Engineer: The target is gas vesicle protein G1 from Halobacterium salinarum.

Target sequence: MFIIDDLFVSPFFSLLDILQTMALDEMYDTKSIRDDIKENQLLYEVGERSDEEYQQRKQALESQLEMAEQVQEQMRDRMEVKK

Starting minibinder: SEEAARHAVRALKRVIRKGVRFAKRNGISKKEMRRSLRELYDIFRRMHGNVMTDEEFEREVEAAFAAN

The two are predicted to dock like this:
């Protein structure tokens, strides 16, 4: 009887699938973008950033986050197109 | 754009390093992991353009294995 909880329980996730998941996380790192949004707000609240710089950075980061979330959703859908 | 390409290069380098660490933790041979990283690299080139040369890719893979 084979032991199944290591190799043979692993589904058909190839090494390539694992590496592709890592690549999505590195390319579209929403956590890092959210951290940058929090930092921008903190620096503004403590007076380290002007109102104009804060707004410019906020708009850029929110646009980056929206794009990153959309790309991650598209790439996590298998074969992308169901519609 | 130049910034998107630079970001893709950094991402690929990080994946190479993480992939090699994954291989060492899980007993995956160097030959098998290199093959899979090559496949990922080929996909990366198709999606994001020519983000690094074959020579650069091979150097990054060897450096990751050397670094343990």
């Amino acid at each position: 009887m084979f032991i199944i909880d290591d190799l043979f329980v692993s589904p058909f996730f190839s090494l390539l699938d694992i590496l592709q998941t890592m690549a999505l996380d590195e390319m579209y790192d929403t956590k890092s973008i959210r951290d940058d949004i929090k930092e921008n707000q903190l620096l503004y609240e403590v007076g380290e950033r002007s109102d104009e710089e804060y707004q410019q950075r906020k708009q850029a980061l929110e646009s980056q986050l929206e794009m990153a979330e959309q790309v991650q959703e598209q790439m996590r859908d298998r074969m992308e197109v169901k519609k | 754009s130049e910034e998107a390409a630079r970001h893709a290069v950094r991402a690929l380098k990080r994946v190479i390093r993480k992939g090699v660490r994954f291989a060492k933790r899980n007993g995956i041979s160097k030959k098998e992991m290199r093959r899979s990283l090559r496949e990922l690299y080929d996909i990366f080139r198709r999606m994001h353009g020519n983000v690094m040369t074959d020579e650069e890719f091979e150097r990054e893979v060897e450096a990751a294995f050397a670094a343990n």

Analyst: Every structure and binding effect discussed here is a computed prediction, not a measurement.

Engineer: What does V15F do? The binder's Val15, on helix 1, rests against the target's Met22, Ala23 and Glu26.

Analyst: The candidate ranks lower than the starting design, which remains the working design. It cannot be placed reliably on the target, so there are no new contacts to read. A phenyl ring may be too bulky for the space valine fills.

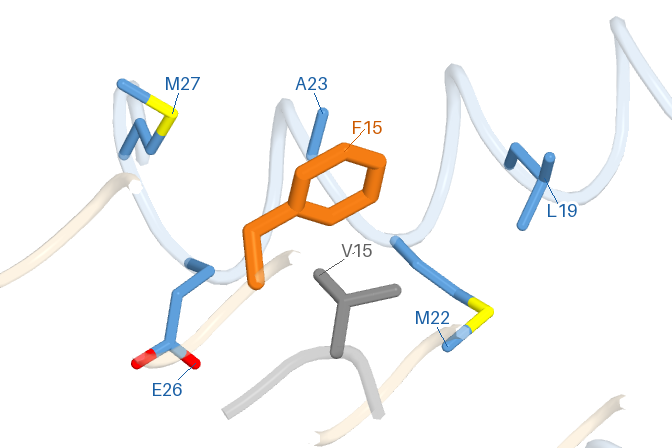
V15F beside target Leu19, Met22, Ala23, Glu26 and Met27, with the old side chain gray, the new one orange and the target's residues blue. These views use one predicted model apiece and draw its polar contacts as dashes; the text goes by what most predictions agree on, which may be fewer bonds.

Engineer: How about S36A with M47A, both on helix 2? Ser36 touches target Leu15, while Met47 only grazes target Met75.

Analyst: The pair is predicted to be tolerated, without benefit, and is not kept. Ala36 meets target Phe12 as well as Leu15, and Ala47 has no lasting contact. Binder His7 and Ala8 lose their packing against target Met27, so gains and losses may cancel.

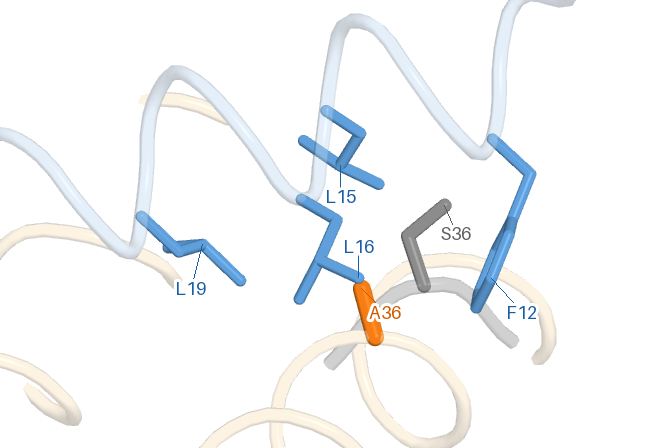
S36A with target Phe12, Leu15, Leu16 and Leu19.

Engineer: And K18F? Lys18, on binder helix 1, forms a salt bridge with target Glu26.

Analyst: That is expected to hurt, so lysine stays. No dependable bound arrangement emerges. Phenylalanine cannot pair with a carboxylate, which makes the missing charge a plausible cause, though the ring's bulk could also matter.

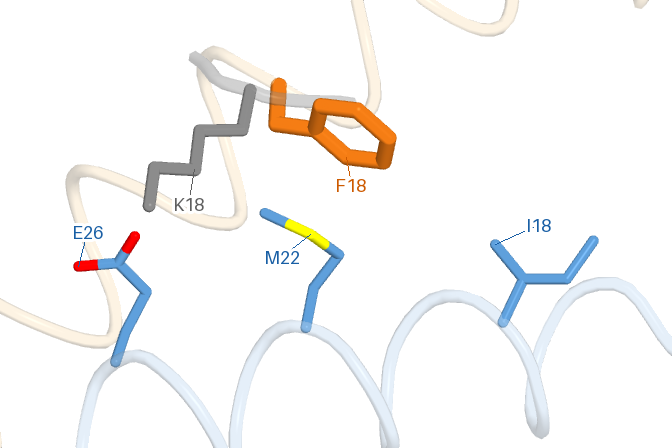
K18F near target Ile18, Met22 and Glu26.

Engineer: What about H7Y with H48L? His7, on helix 1, lies against target Met27 and hydrogen bonds to its backbone. His48, on helix 2, brushes target Met27 and Tyr28.

Analyst: It ranks about level with the working design, and neither swap is adopted. Tyr7 keeps both Met27 interactions and reaches target Ile33 and Ala68, while Leu48 meets target Val71. Binder Ala8 and Ala11 lose contact with target Met27 and Glu26, respectively, suggesting an interface that shifts without improving.

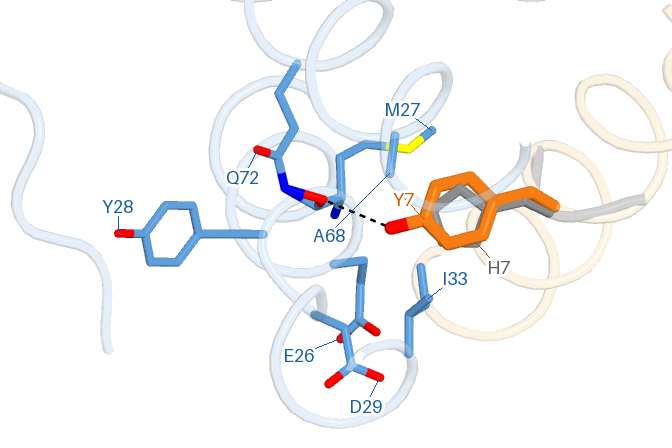
H7Y near target Met27, Ile33 and Ala68, with the old binder laid onto the new pose.

Engineer: Suppose S36A comes with E60A. Ser36 sits against target Leu15, and Glu60, on binder helix 3, has no regular partner on the target.

Analyst: The combination is predicted to be harmless but no better, so it is left out. Ala36 again touches target Phe12 and Leu15, and Ala60 stays out of the interface. Binder Glu3 gains a salt bridge to target Arg57, perhaps offset by binder His7 letting go of target Met27.

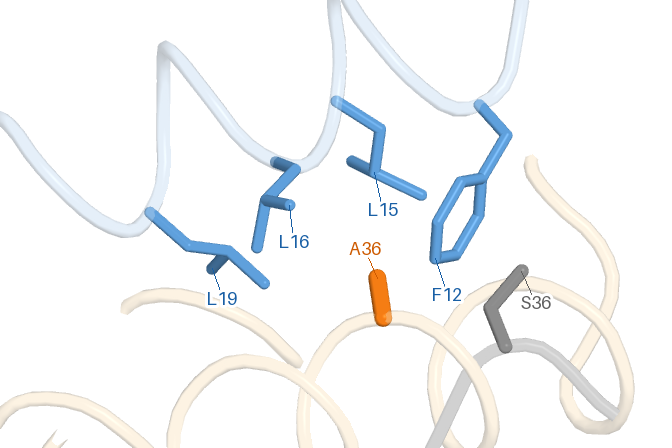
S36A among target Phe12, Leu15, Leu16 and Leu19.

Engineer: What does S36A do alone, at that same spot beside target Leu15?

Analyst: The rank hardly moves, and the working design is unchanged. Alanine's methyl group suits the nonpolar target residues it touches, Phe12 and Leu15, but apparently adds too little to matter.

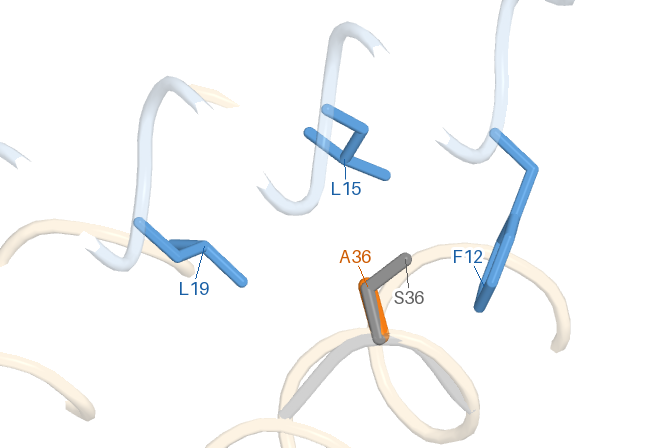
S36A with target Phe12, Leu15 and Leu19, the old binder superimposed on the new pose.

Engineer: And M33L with S36A? Met33, also on helix 2, contacts target Leu19 and shares target Leu15 with Ser36.

Analyst: This is expected neither to help nor to hurt, and it is set aside. Ala36 adds target Phe12 as before, while Leu33 keeps Leu15 but loses Leu19. Leucine probably preserves enough hydrophobic contact despite its shorter reach.

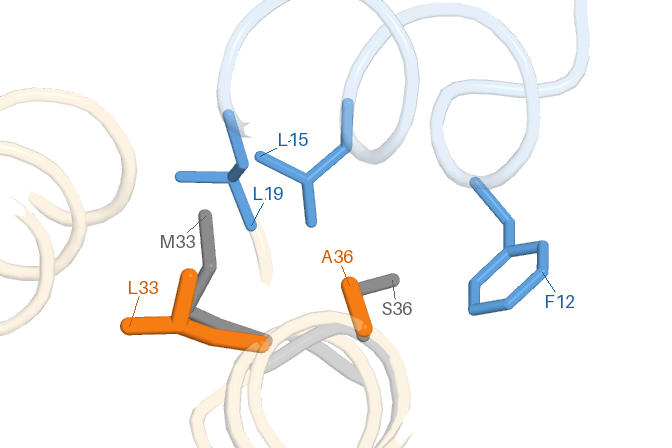
S36A and M33L with target Phe12, Leu15 and Leu19, the old binder laid onto the new pose.

Engineer: What happens with E3Y and L40F? Glu3, early in helix 1, makes no consistent target contact. Leu40, on helix 2, lies against target Leu19, Gln20 and Ala23.

Analyst: The candidate ranks far higher and becomes the working design. Tyr3 hydrogen bonds to target Asp36 and nestles against Ala60, Leu61 and Gln64, while Phe40 keeps leucine's partners. Binder Arg10 gains a salt bridge to target Asp36, although binder Arg6 now sits near the like charge of target Arg57. Tyrosine's ring and hydroxyl plausibly suit this partly polar patch, but the two swaps' effects are not separated here.

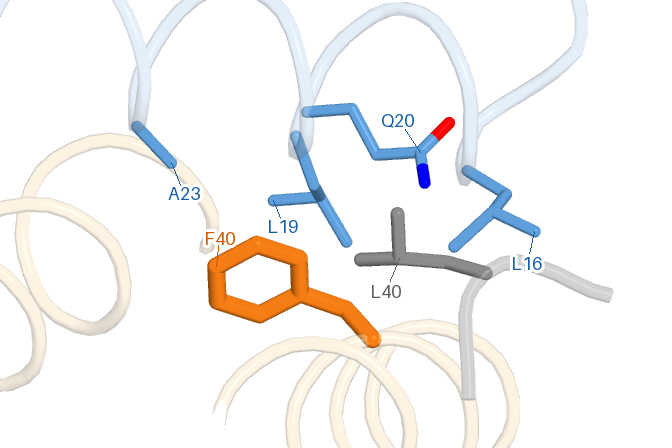
L40F with target Leu16, Leu19, Gln20 and Ala23.

Engineer: From there, how do R14N and I43M fare? Arg14, on helix 1, touches target Glu26 and forms a salt bridge with it. Ile43, on helix 2, contacts target Leu16.

Analyst: Together they are predicted to be damaging, and both are dropped. Asn14 still touches Glu26, with a hydrogen bond replacing the salt bridge, and Met43 reaches target Gln20 as well as Leu16. The lost charge pair may contribute, as may binder His7 losing its hold on target Met27.

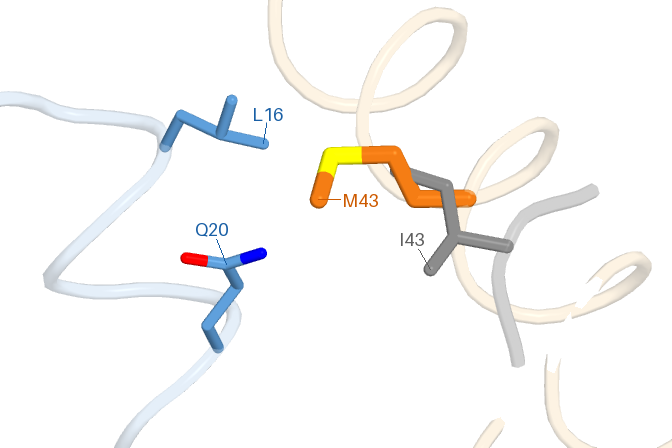
I43M beside target Leu16 and Gln20.

Engineer: What about R6W with S36A? Arg6 is the helix 1 residue near target Arg57, and Ser36 still touches target Leu15.

Analyst: The pair is predicted to be advantageous, and both join the working design. Trp6 only skims target Asp36, and Ala36 keeps the Leu15 contact. Relief of repulsion between the arginines is a reasonable inference, since S36A alone was neutral earlier, but R6W is not seen by itself.

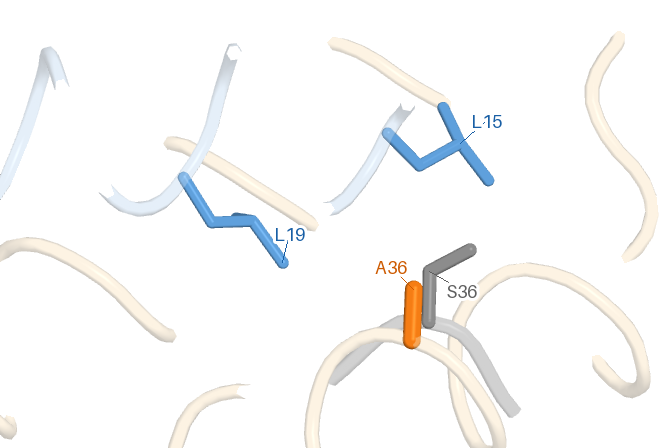
S36A beside target Leu15 and Leu19.

Engineer: How does Y3E with R14K compare? Tyr3 hydrogen bonds to target Asp36 and lies against it, Ala60, Leu61 and Gln64. Arg14 pairs with target Glu26.

Analyst: It ranks far lower and is discarded. Glu3 forms a salt bridge with target Arg57, touches Ala60 and makes a backbone hydrogen bond with Gln64, but gives up Asp36 and Leu61. Because Lys14 preserves the Glu26 salt bridge, losing tyrosine's fit seems the likelier cause, though lysine cannot be cleared.

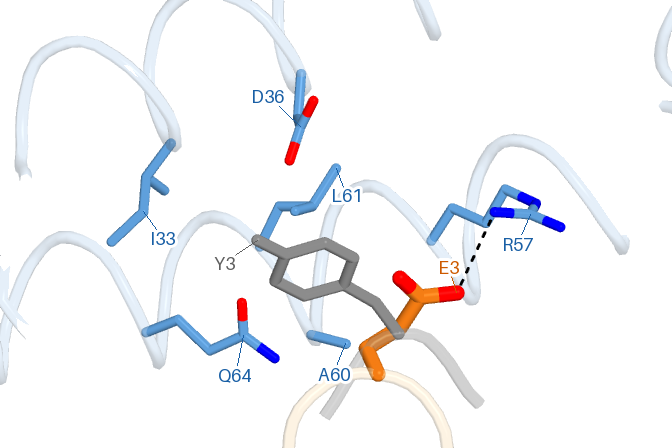
Y3E with target Asp36, Arg57, Ala60, Leu61 and Gln64.

Engineer: And F40T alone? Binder Phe40 rests against target Leu19, Gln20 and Ala23.

Analyst: It is expected to help slightly, so Thr40 enters the working design. Threonine has only glancing contact with target Leu16, Leu19 and Gln20. Binder Val15 trades target Leu19 for Glu26, and binder Ile43 leaves target Leu16. These contacts don't explain the gain, but a large side chain appears unnecessary here.

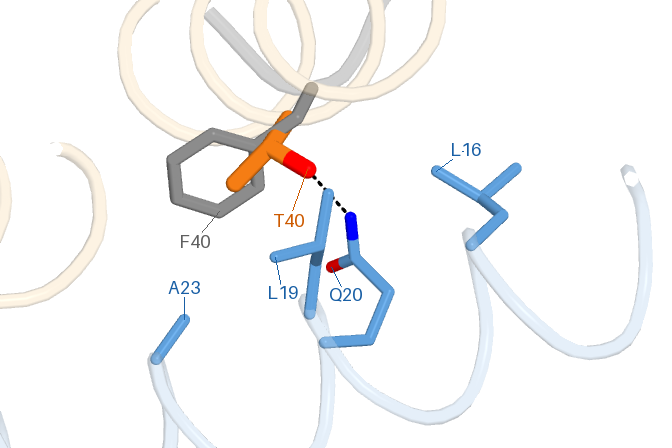
F40T with target Leu16, Leu19, Gln20 and Ala23.

Engineer: What if R14N comes with T40F? Arg14 has its salt bridge to target Glu26, and Thr40 has those faint contacts with target Leu16, Leu19 and Gln20.

Analyst: That candidate is predicted to be harmful, and the working design stands. Phe40 regains target Leu19, Gln20 and Ala23, while Asn14 hydrogen bonds to Glu26. Losing the charge pair and undoing threonine's small advantage could both contribute.

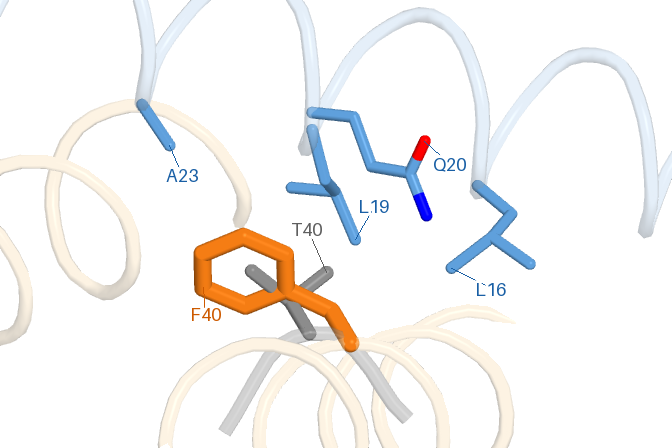
T40F beside target Leu16, Leu19, Gln20 and Ala23.

Engineer: How about R10Y with H48Y? Arg10, on helix 1, hydrogen bonds to target Ser32 and forms a salt bridge with target Asp36. His48 now leans on target Met27.

Analyst: The pair is expected to hurt badly, and neither is kept. Tyr10 loses both partners and merely brushes target Glu26, while Tyr48 retains Met27. Binder His7 also loses its hydrogen bond to the Met27 backbone and its contact with target Gln64. Removing arginine's polar links may unsettle this end of helix 1, although the larger ring at 48 could share the blame.

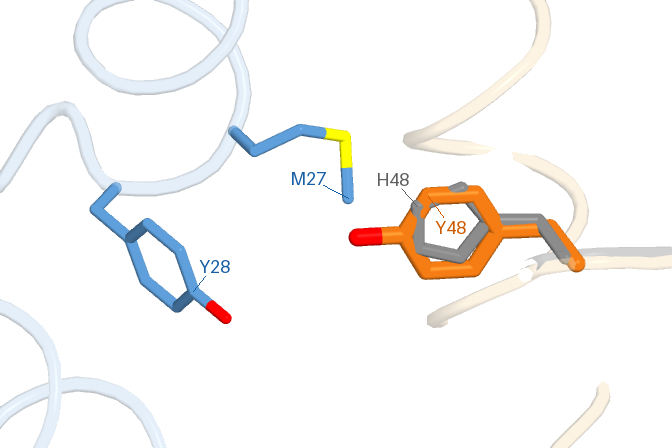
H48Y beside target Met27 and Tyr28, with the old binder overlaid on the new pose.

Engineer: What does F65L do? Phe65 is on binder helix 3 and has no persistent target contact.

Analyst: It ranks lower, so phenylalanine stays. Leu65 is also out of the interface, yet binder Met33 loses target Leu15 and Leu19. Direct contacts at 65 offer no explanation; perhaps the ring supports the fold that positions helix 2.

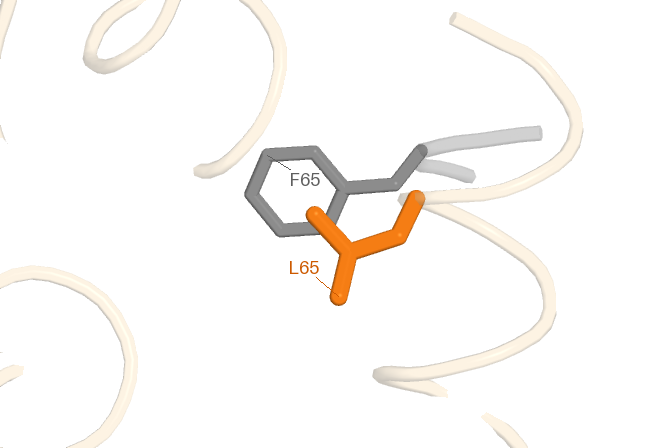
F65L, with no target residue close enough to be drawn.

Engineer: And A4L with A8M, both on helix 1? Ala4 just reaches target Gln64, and Ala8 sits against target Met27.

Analyst: They are predicted to be mildly damaging and are not carried forward. Leu4 and Met8 gain no partners beyond the alanines' own. Binder Tyr3, Phe44 and His48 lose contact with target Gln64, Ala23 and Met27, respectively, so the added bulk may nudge the surfaces apart.

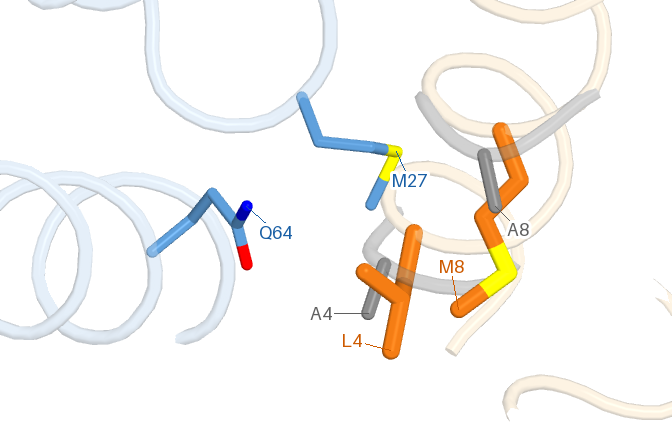
A8M and A4L with target Met27 and Gln64.

Engineer: What about R14N by itself, replacing the binder arginine that pairs with target Glu26?

Analyst: The candidate ranks slightly lower, and Arg14 is retained. Asn14 touches Glu26 and hydrogen bonds to it, while binder Ala8 loses target Met27. A neutral amide probably replaces the salt bridge only in part.

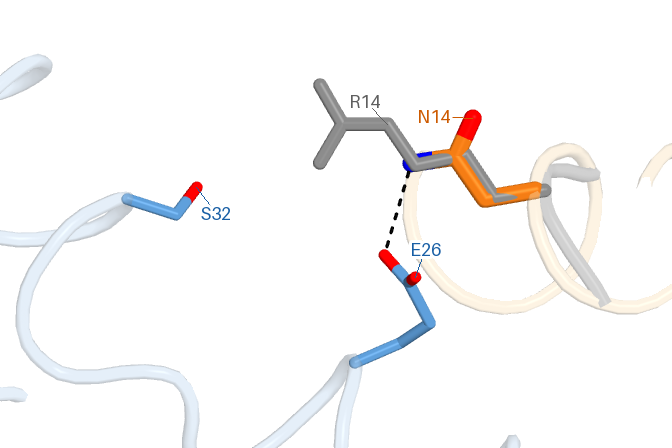
R14N with target Glu26 and Ser32.

Engineer: Which design comes out best overall?

Analyst: The working design carrying E3Y, R6W, S36A and L40T relative to the start. It ranks far higher than the starting design, and its interface is predicted with confidence.

Its sequence: SEYAAWHAVRALKRVIRKGVRFAKRNGISKKEMRRALRETYDIFRRMHGNVMTDEEFEREVEAAFAAN

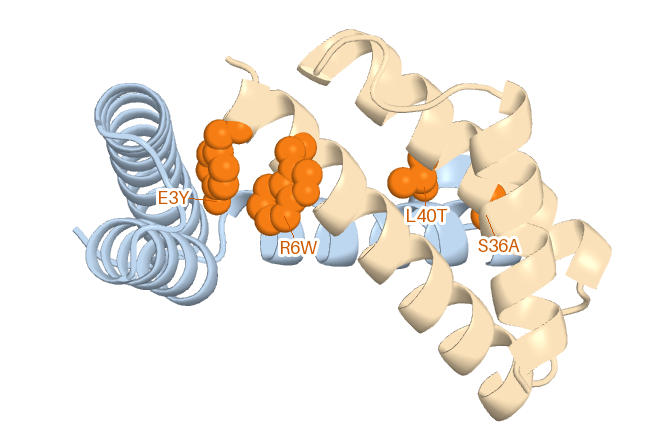
The whole final complex, with the target pale blue, the binder pale orange and the side chains that differ from the start as orange spheres.

Engineer: So what does this target want from a binder?

Analyst: On binder helix 1, the predictions favor tyrosine at 3, reaching target Asp36, Ala60, Leu61 and Gln64, and positive side chains facing the target's acids: Arg10 for Asp36, and Arg14 and Lys18 for Glu26. They also favor an uncharged residue at 6, where arginine approaches target Arg57. The evidence for positions 3, 6 and 10 comes from paired swaps, so it is less direct.

Around target Met22, Ala23, Glu26 and Met27, they favor the binder's compact Ala8, Ala11 and Val15, alongside Phe44, His48 and a residue at 7 that can hydrogen bond to the Met27 backbone. The target's greasy stretch of Phe12, Leu15, Ile18 and Leu19 is met by the binder's nonpolar Phe22, Ile28, Met33, Ala36 and Leu37, of which only 33 and 36 are varied here. At 40, threonine has a slight edge over phenylalanine.

The predictions argue against phenylalanine at binder positions 15 or 18, enlarging 4 and 8 together, giving up the salt bridges to target Glu26 and Asp36, and trimming binder Phe65 to leucine, even though it lies outside the interface.